# Mutating a minibinder against a DUF7770 domain-containing protein

The target was a DUF7770 domain-containing protein from Eurotiomycetidae, or possibly one domain of it: MTEFKPIHFIPEARQEHILSLTVQRIIAAPHHQDAGTNHWCFYLVVSPSTSIKLDCVPSYSAPSDILPGGSKAYLILSELDYLVPDDVEATFNLDVPTDIGTEITVDDILEVLIDNNRHMYGFDSNGAGCRFWVTEQLEFFYDAEYLVDGTQVQAVKAALVKLWPEQTPLELDKGAYYDNF

The starting design was a 93-residue minibinder: SEIIVTLRGRDVIIDVDGDEYIFTFDQDLSEIIDVSIDADEDNEVIVEGNTVTIITDSEVLSLIANLSPDGDIRIVEIVTDDELIVELFQLPR

This is the structural model for those sequences.
Amino acid sequence: MTEFKPIHFIPEARQEHILSLTVQRIIAAPHHQDAGTNHWCFYLVVSPSTSIKLDCVPSYSAPSDILPGGSKAYLILSELDYLVPDDVEATFNLDVPTDIGTEITVDDILEVLIDNNRHMYGFDSNGAGCRFWVTEQLEFFYDAEYLVDGTQVQAVKAALVKLWPEQTPLELDKGAYYDNF
Amino acid sequence: SEIIVTLRGRDVIIDVDGDEYIFTFDQDLSEIIDVSIDADEDNEVIVEGNTVTIITDSEVLSLIANLSPDGDIRIVEIVTDDELIVELFQLPR
């Protein structure tokens, strides 16, 4: 059995291209998910009409070592020919540095995650944990100075504890980070 | 051994060393509703919902097909004796 590989690209053959793209802004968005919750992910806007989806999802093949009945996460970067799907429940803008000499790439975003072991994550037995993961990565991106507006960060955090579109309170279900042995 | 995974609509197509298996899912992409096999040798194929087990003389291969929570990514995982193969497909909107 080979080692679990958490990070994936769609399409895989375009990994180098995806990583080279300059991020012009970030959109966080909730999707409908059955069982009274939302799935959240980031959309890294790389042109007026294209984005890279950064998505933390449960695997089914790799059981969690920490959460009984849970699974290790895939972190998936997908090349999209649109900014955000039409059926997201809301959108939240996160401004990034855009001045010459301060621009960031998709690789810069991914490197923050890898350097802080944020890709080594797992979901509980219900497949819950994405909103906690998204919440935590906002802090790492902000501390790296890749998010420039702390008010926007706080607005997204406030949105993450609500069920969309109704905006009723929804507690964060926590996943767990594992170690690379 | 060589395993190639292709997605074509509701079909997950697996080529295992030249043997072709086609698993057709229902409209919600949650359960397998048809199986087509073009293989040179007899194999036992066990289908349980979204999971398939293929038993040959030499190995057991397990396929698990799921969707990401928002339904946008098709996740196909194949477990063999020696490896885990993960194929991911962004579904069109």

The site lay across the target's strands, where H8, I10, Y74 and I76 offered a largely nonpolar surface. It also included the charged target residues K53 and D55, and loops bearing Y60, S61 and D87. The binder met it with strands 7 to 9 and neighboring loops.

None of these binders was made or assayed; all structures and binding effects were computed. Each mutant was built on the working design, meaning the best so far.

## V47→N

Binder V47, in strand 5, had no lasting contact with the target. It seemed from the prediction that the V47→N mutant bound less strongly than the working design, which was kept. N47 made no lasting contact either. Elsewhere, binder D82 gained a backbone hydrogen bond with target T2, while binder D70 and Q90 left target H39 and L80, respectively. Asparagine suits strands less well than valine, so the cost may have arisen within the fold.

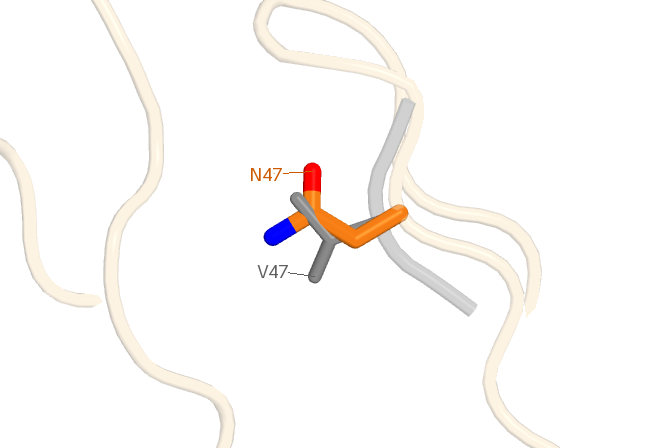
V47→N, with the old side chain gray and the new one orange; target residues, blue in close-ups, were too distant to draw. In every panel, a dashed line is a polar contact in that particular model; only those that persist from model to model count as bonds in the text.

## D81→W

Binder D81, in a loop, only grazed target M1. Predicted affinity for the D81→W mutant was far lower than for the working design. W81 found no stable partner, the binder shifted, and its E77 lost contact with target Y60 and the backbone of S61. The bulky ring perhaps reshaped the loop and displaced the adjoining strand.

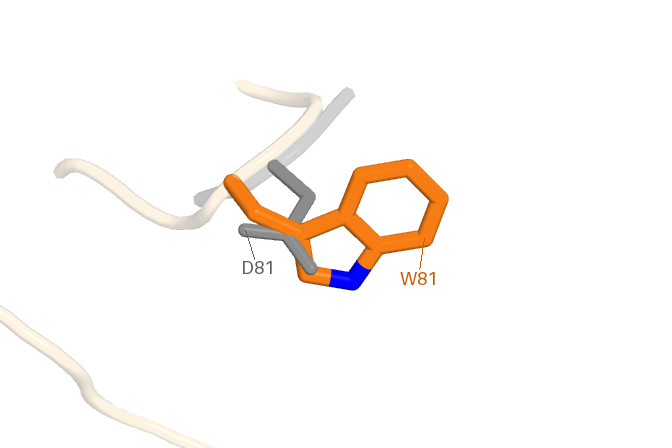
D81→W, with no target residue near enough to show.

## T80→V and L88→Y

Binder loop residue T80 brushed target M1, and binder L88, in strand 9, rested against target H8, I10 and I76. Carrying both mutations, the binder was predicted to bind far worse than the working design. It could not be placed reliably on the target. Tyrosine may have fitted the leucine's patch poorly, but its effect could not be separated from that of T80→V.

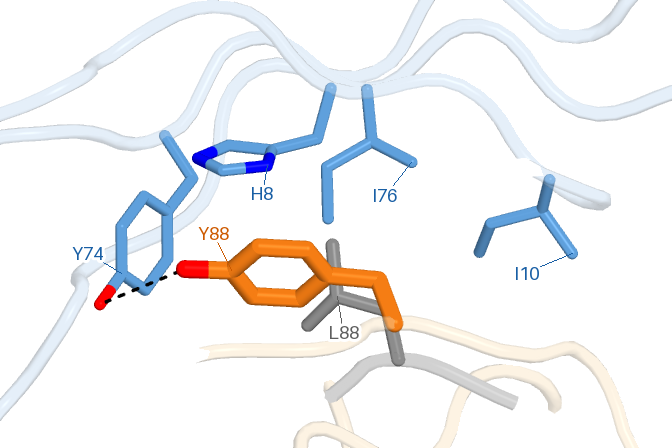
L88→Y beside target H8, I10, Y74 and I76.

## I73→A

Binder I73, in strand 8, lay against target I10 and I76. In this binder, I73→A sharply reduced modelled binding. No dependable binding arrangement emerged. Alanine probably left too little side chain to cover this surface, or lacked the β-branching that supports a strand.

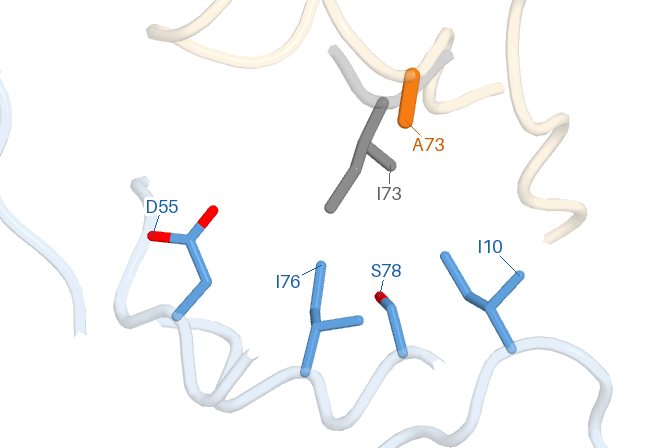
I73→A with target I10, D55, I76 and S78.

## D70→P

Binder loop residue D70 touched target H31 and H39 and formed a salt bridge with K53, though it sat near the target's like-charged D55. When D70→P was introduced into the working design, predicted binding was greatly weakened. The binder's position became uncertain. Losing the salt bridge and constraining the loop plausibly outweighed any relief from repulsion.

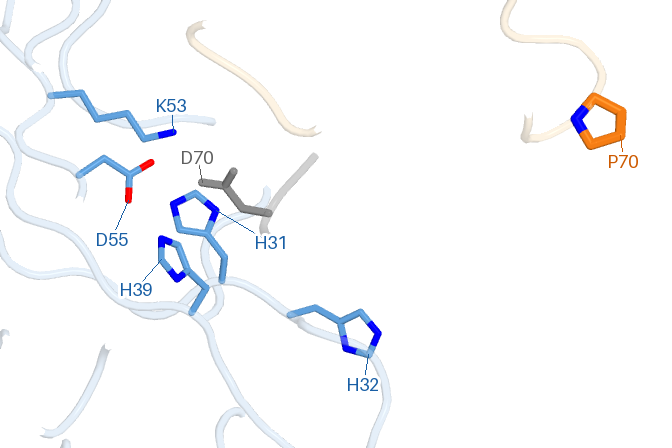
D70→P, laid onto the working design's pose, near target H31, H39, K53 and D55.

## E77→P

Binder E77, in strand 8, nestled against target Y60, S61 and Y74, hydrogen bonding to the backbone of Y60 and S61 and the side chains of S61 and Y74. With E77→P introduced, what we saw was much looser computed binding. The complex had no trustworthy geometry. Proline lacks both the carboxylate and a backbone NH, so it likely damaged interface and strand together.

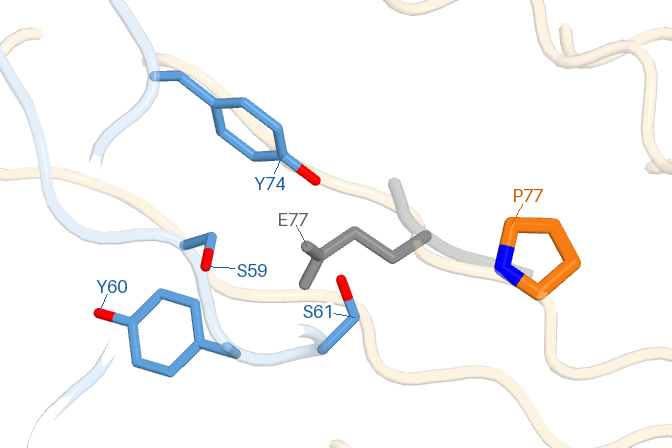
E77→P, superposed on the working design's pose, with target S59, Y60, S61 and Y74.

## L84→Y

Binder L84, in strand 9, leaned on target S61. The L84→Y mutant seemed, in the model, to bind about as strongly as the working design, and was not adopted. Y84 hydrogen bonded to target S61 and Y74, but binder E77 lost its hold on target Y60 and the S61 backbone. Gains and losses may simply have cancelled.

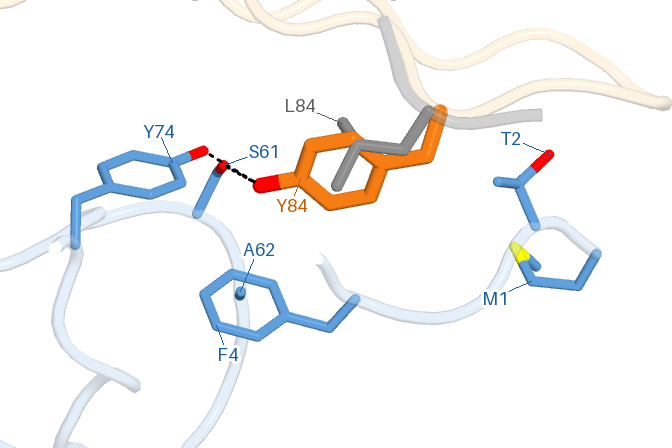
L84→Y among target residues including F4, S61 and Y74.

## S36→D

Binder S36, in strand 4, made no persistent target contact. For the S36→D mutant, predicted affinity was higher than for the working design, and the mutation was carried forward. D36 did not engage the target either, but the backbone of binder L67 gained a hydrogen bond to target Y60, and binder L84 reached target F4. The contacts did not explain how the mutation brought this about.

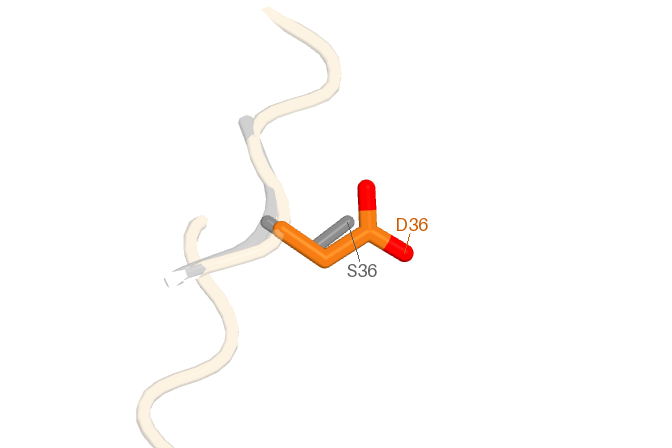
S36→D, with no target residue within drawing distance.

## N66→P and L88→M

Binder N66, in strand 7, touched target Y60, while binder L88 covered target H8, I10 and I76. With this pair, the binder was expected to bind far worse than the working design. Its placement was too uncertain to assign contacts. Proline could have broken the strand, and flexible methionine could have fitted less snugly; neither was tried alone.

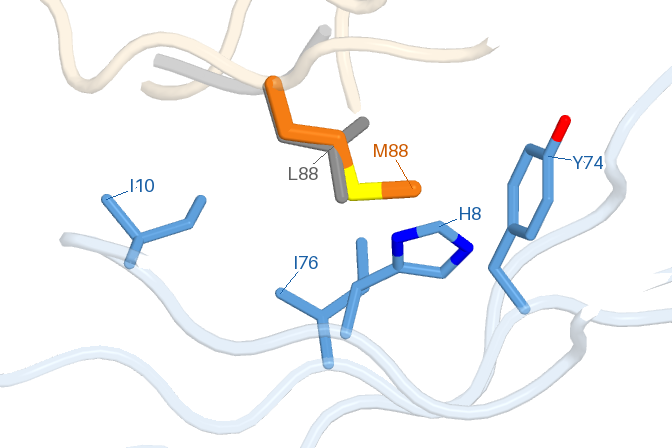
L88→M facing target H8, I10, Y74 and I76.

## V79→A and V86→E

Binder V79, in strand 8, skimmed target S61, and binder V86, in strand 9, sat against target H8 and Y74. In this binder, the mutations together greatly reduced predicted binding. No convincing complex was obtained. Burying a charge against the target's rings was a plausible cause, although trimming V79 may also have weakened its strand.

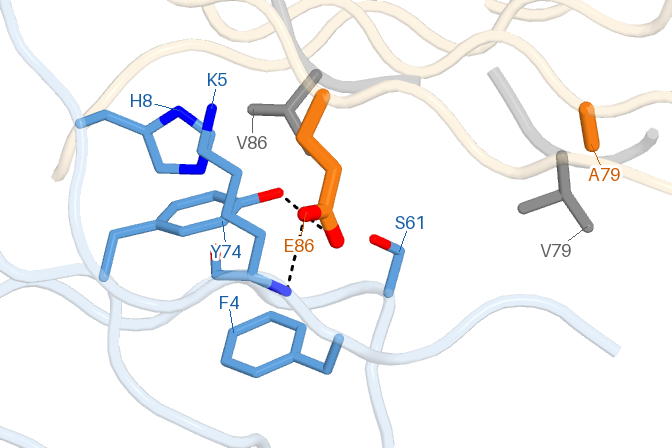
V86→E and V79→A with target F4, K5, H8, S61 and Y74.

## D72→H and E83→L

In the binder's loops, D72 formed a salt bridge with target K53, and E83 lightly touched target T2. When both mutations entered the working design, modelled binding was severely weakened. L83 still only grazed target T2. H72 settled against target P85 and hydrogen bonded to D87, while binder R93 lost its packing and salt bridge with those same residues. Histidine may have displaced the arginine, though E83→L could also have contributed.

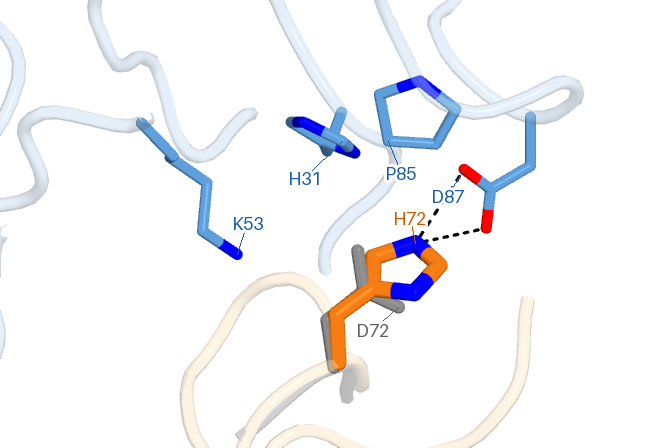
D72→H near target H31, K53, P85 and D87.

## E44→T

Binder E44, in strand 5, had no regular partner on the target. On introducing E44→T, we saw far looser predicted binding. The binder had no well-defined placement, and the interface contacts offered no explanation.

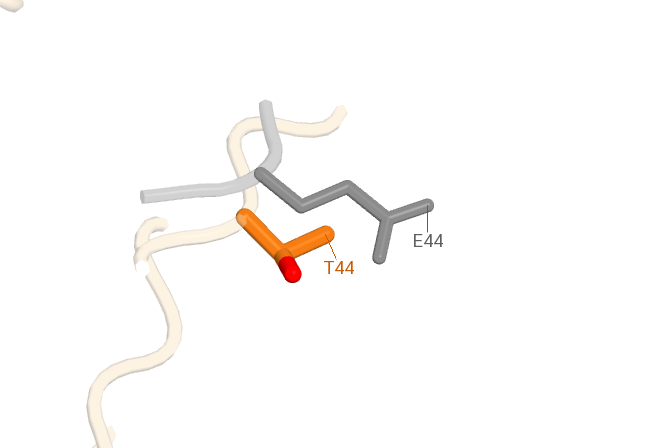
E44→T, laid onto the working design's pose, with no target residue close enough to appear.

## I75→T and E77→F

Binder I75, in strand 8, made glancing contact with target V57, P58, Y60 and Y74, while binder E77 hydrogen bonded to target Y60, S61 and Y74. Bearing both mutations, the binder was computed to bind far worse than the working design. No reliable orientation was found. Phenylalanine cannot reproduce glutamate's hydrogen bonds, a likely cost, but the share due to I75→T remained unknown.

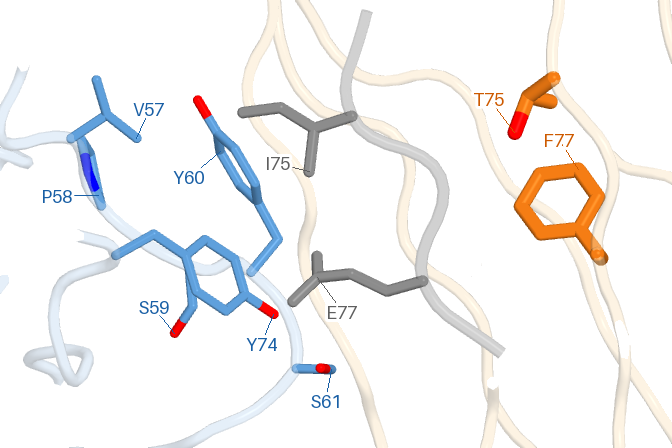
E77→F and I75→T, superposed on the working design's pose, beside target V57 through S61 and Y74.

## I64→K and I73→T

Binder I64, in strand 7, rested on target Y60, and binder I73 on target I10 and I76. In this binder, the pair boosted predicted binding, and the mutant became the working design. K64 stayed against target Y60 and added a hydrogen bond to its backbone. T73 only brushed target I10, K53 and I76, and binder D70, D72 and Q90 lost their respective links to target H39, K53 and S78.

Lysine's long stem and polar tip may have suited the target loop, while threonine, unlike alanine, preserved β-branching. Neither mutation could be credited separately.

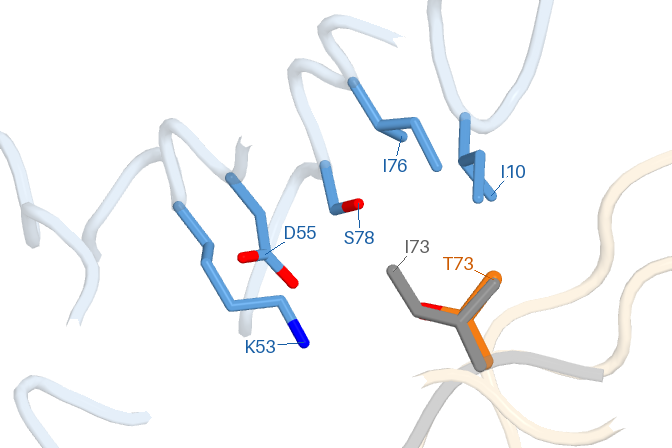
I73→T with target I10, K53, D55, I76 and S78.

## E77→Q

Binder E77 still packed against and hydrogen bonded to target Y60, S61 and Y74. Carrying E77→Q, the binder was predicted to bind far worse than the working design. Q77 retained hydrogen bonds to target S61 and Y74, but its backbone partner became S59. Binder K64 left target Y60, and binder L84 left target F4.

Binder D70 and D72 regained target H39 and K53, and binder E83 hydrogen bonded to the backbone of target T2, apparently without compensating. Since glutamine nearly matches glutamate in size, the carboxylate itself probably mattered.

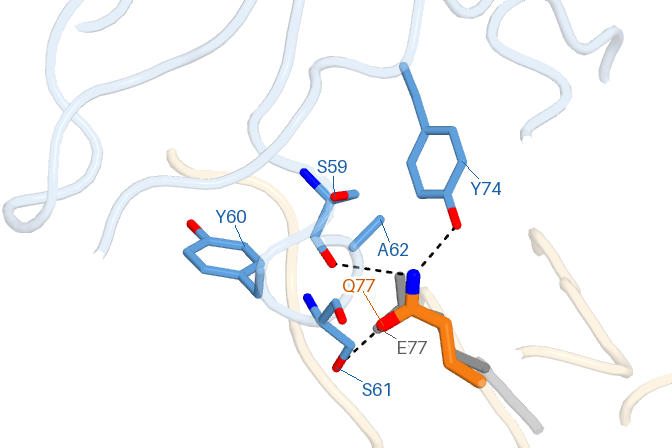
E77→Q beside target S59, Y60, S61, A62 and Y74.

## The final design

The best design combined S36→D, I64→K and I73→T: SEIIVTLRGRDVIIDVDGDEYIFTFDQDLSEIIDVDIDADEDNEVIVEGNTVTIITDSEVLSLKANLSPDGDTRIVEIVTDDELIVELFQLPR

It was predicted to bind far better than the starting design, and its interface was modelled with confidence.

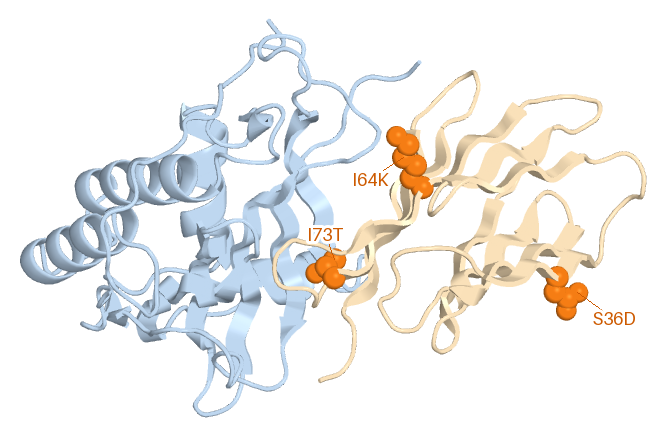
The final complex, with the target pale blue, the binder pale orange and side chains that differ from the start as orange spheres.

## What this target wanted from a binder

The predictions favored a close hold on the target's Y60–S61 loop and on Y74. Binder E77 was central, and even glutamine could not replace it. Binder K64, N66 and the L67 backbone also engaged target Y60.

Against target H8, I10, Y74 and I76, the favored designs kept aliphatic V86 and L88, although replacements were tried only in pairs. Binder position 73 accepted isoleucine or, alongside K64, threonine, but not alanine. Binder P69 covered target H39, V57 and P58, while acidic D70 and basic R93 paired with target K53 and D87. The salt bridge from binder D72 appeared dispensable.

The predictions argued against introducing proline at the interface and, less certainly, against charge or extra bulk on the nonpolar patch. They also advised care at binder positions 44, 47 and 81, where mutations lowered predicted binding despite little or no target contact.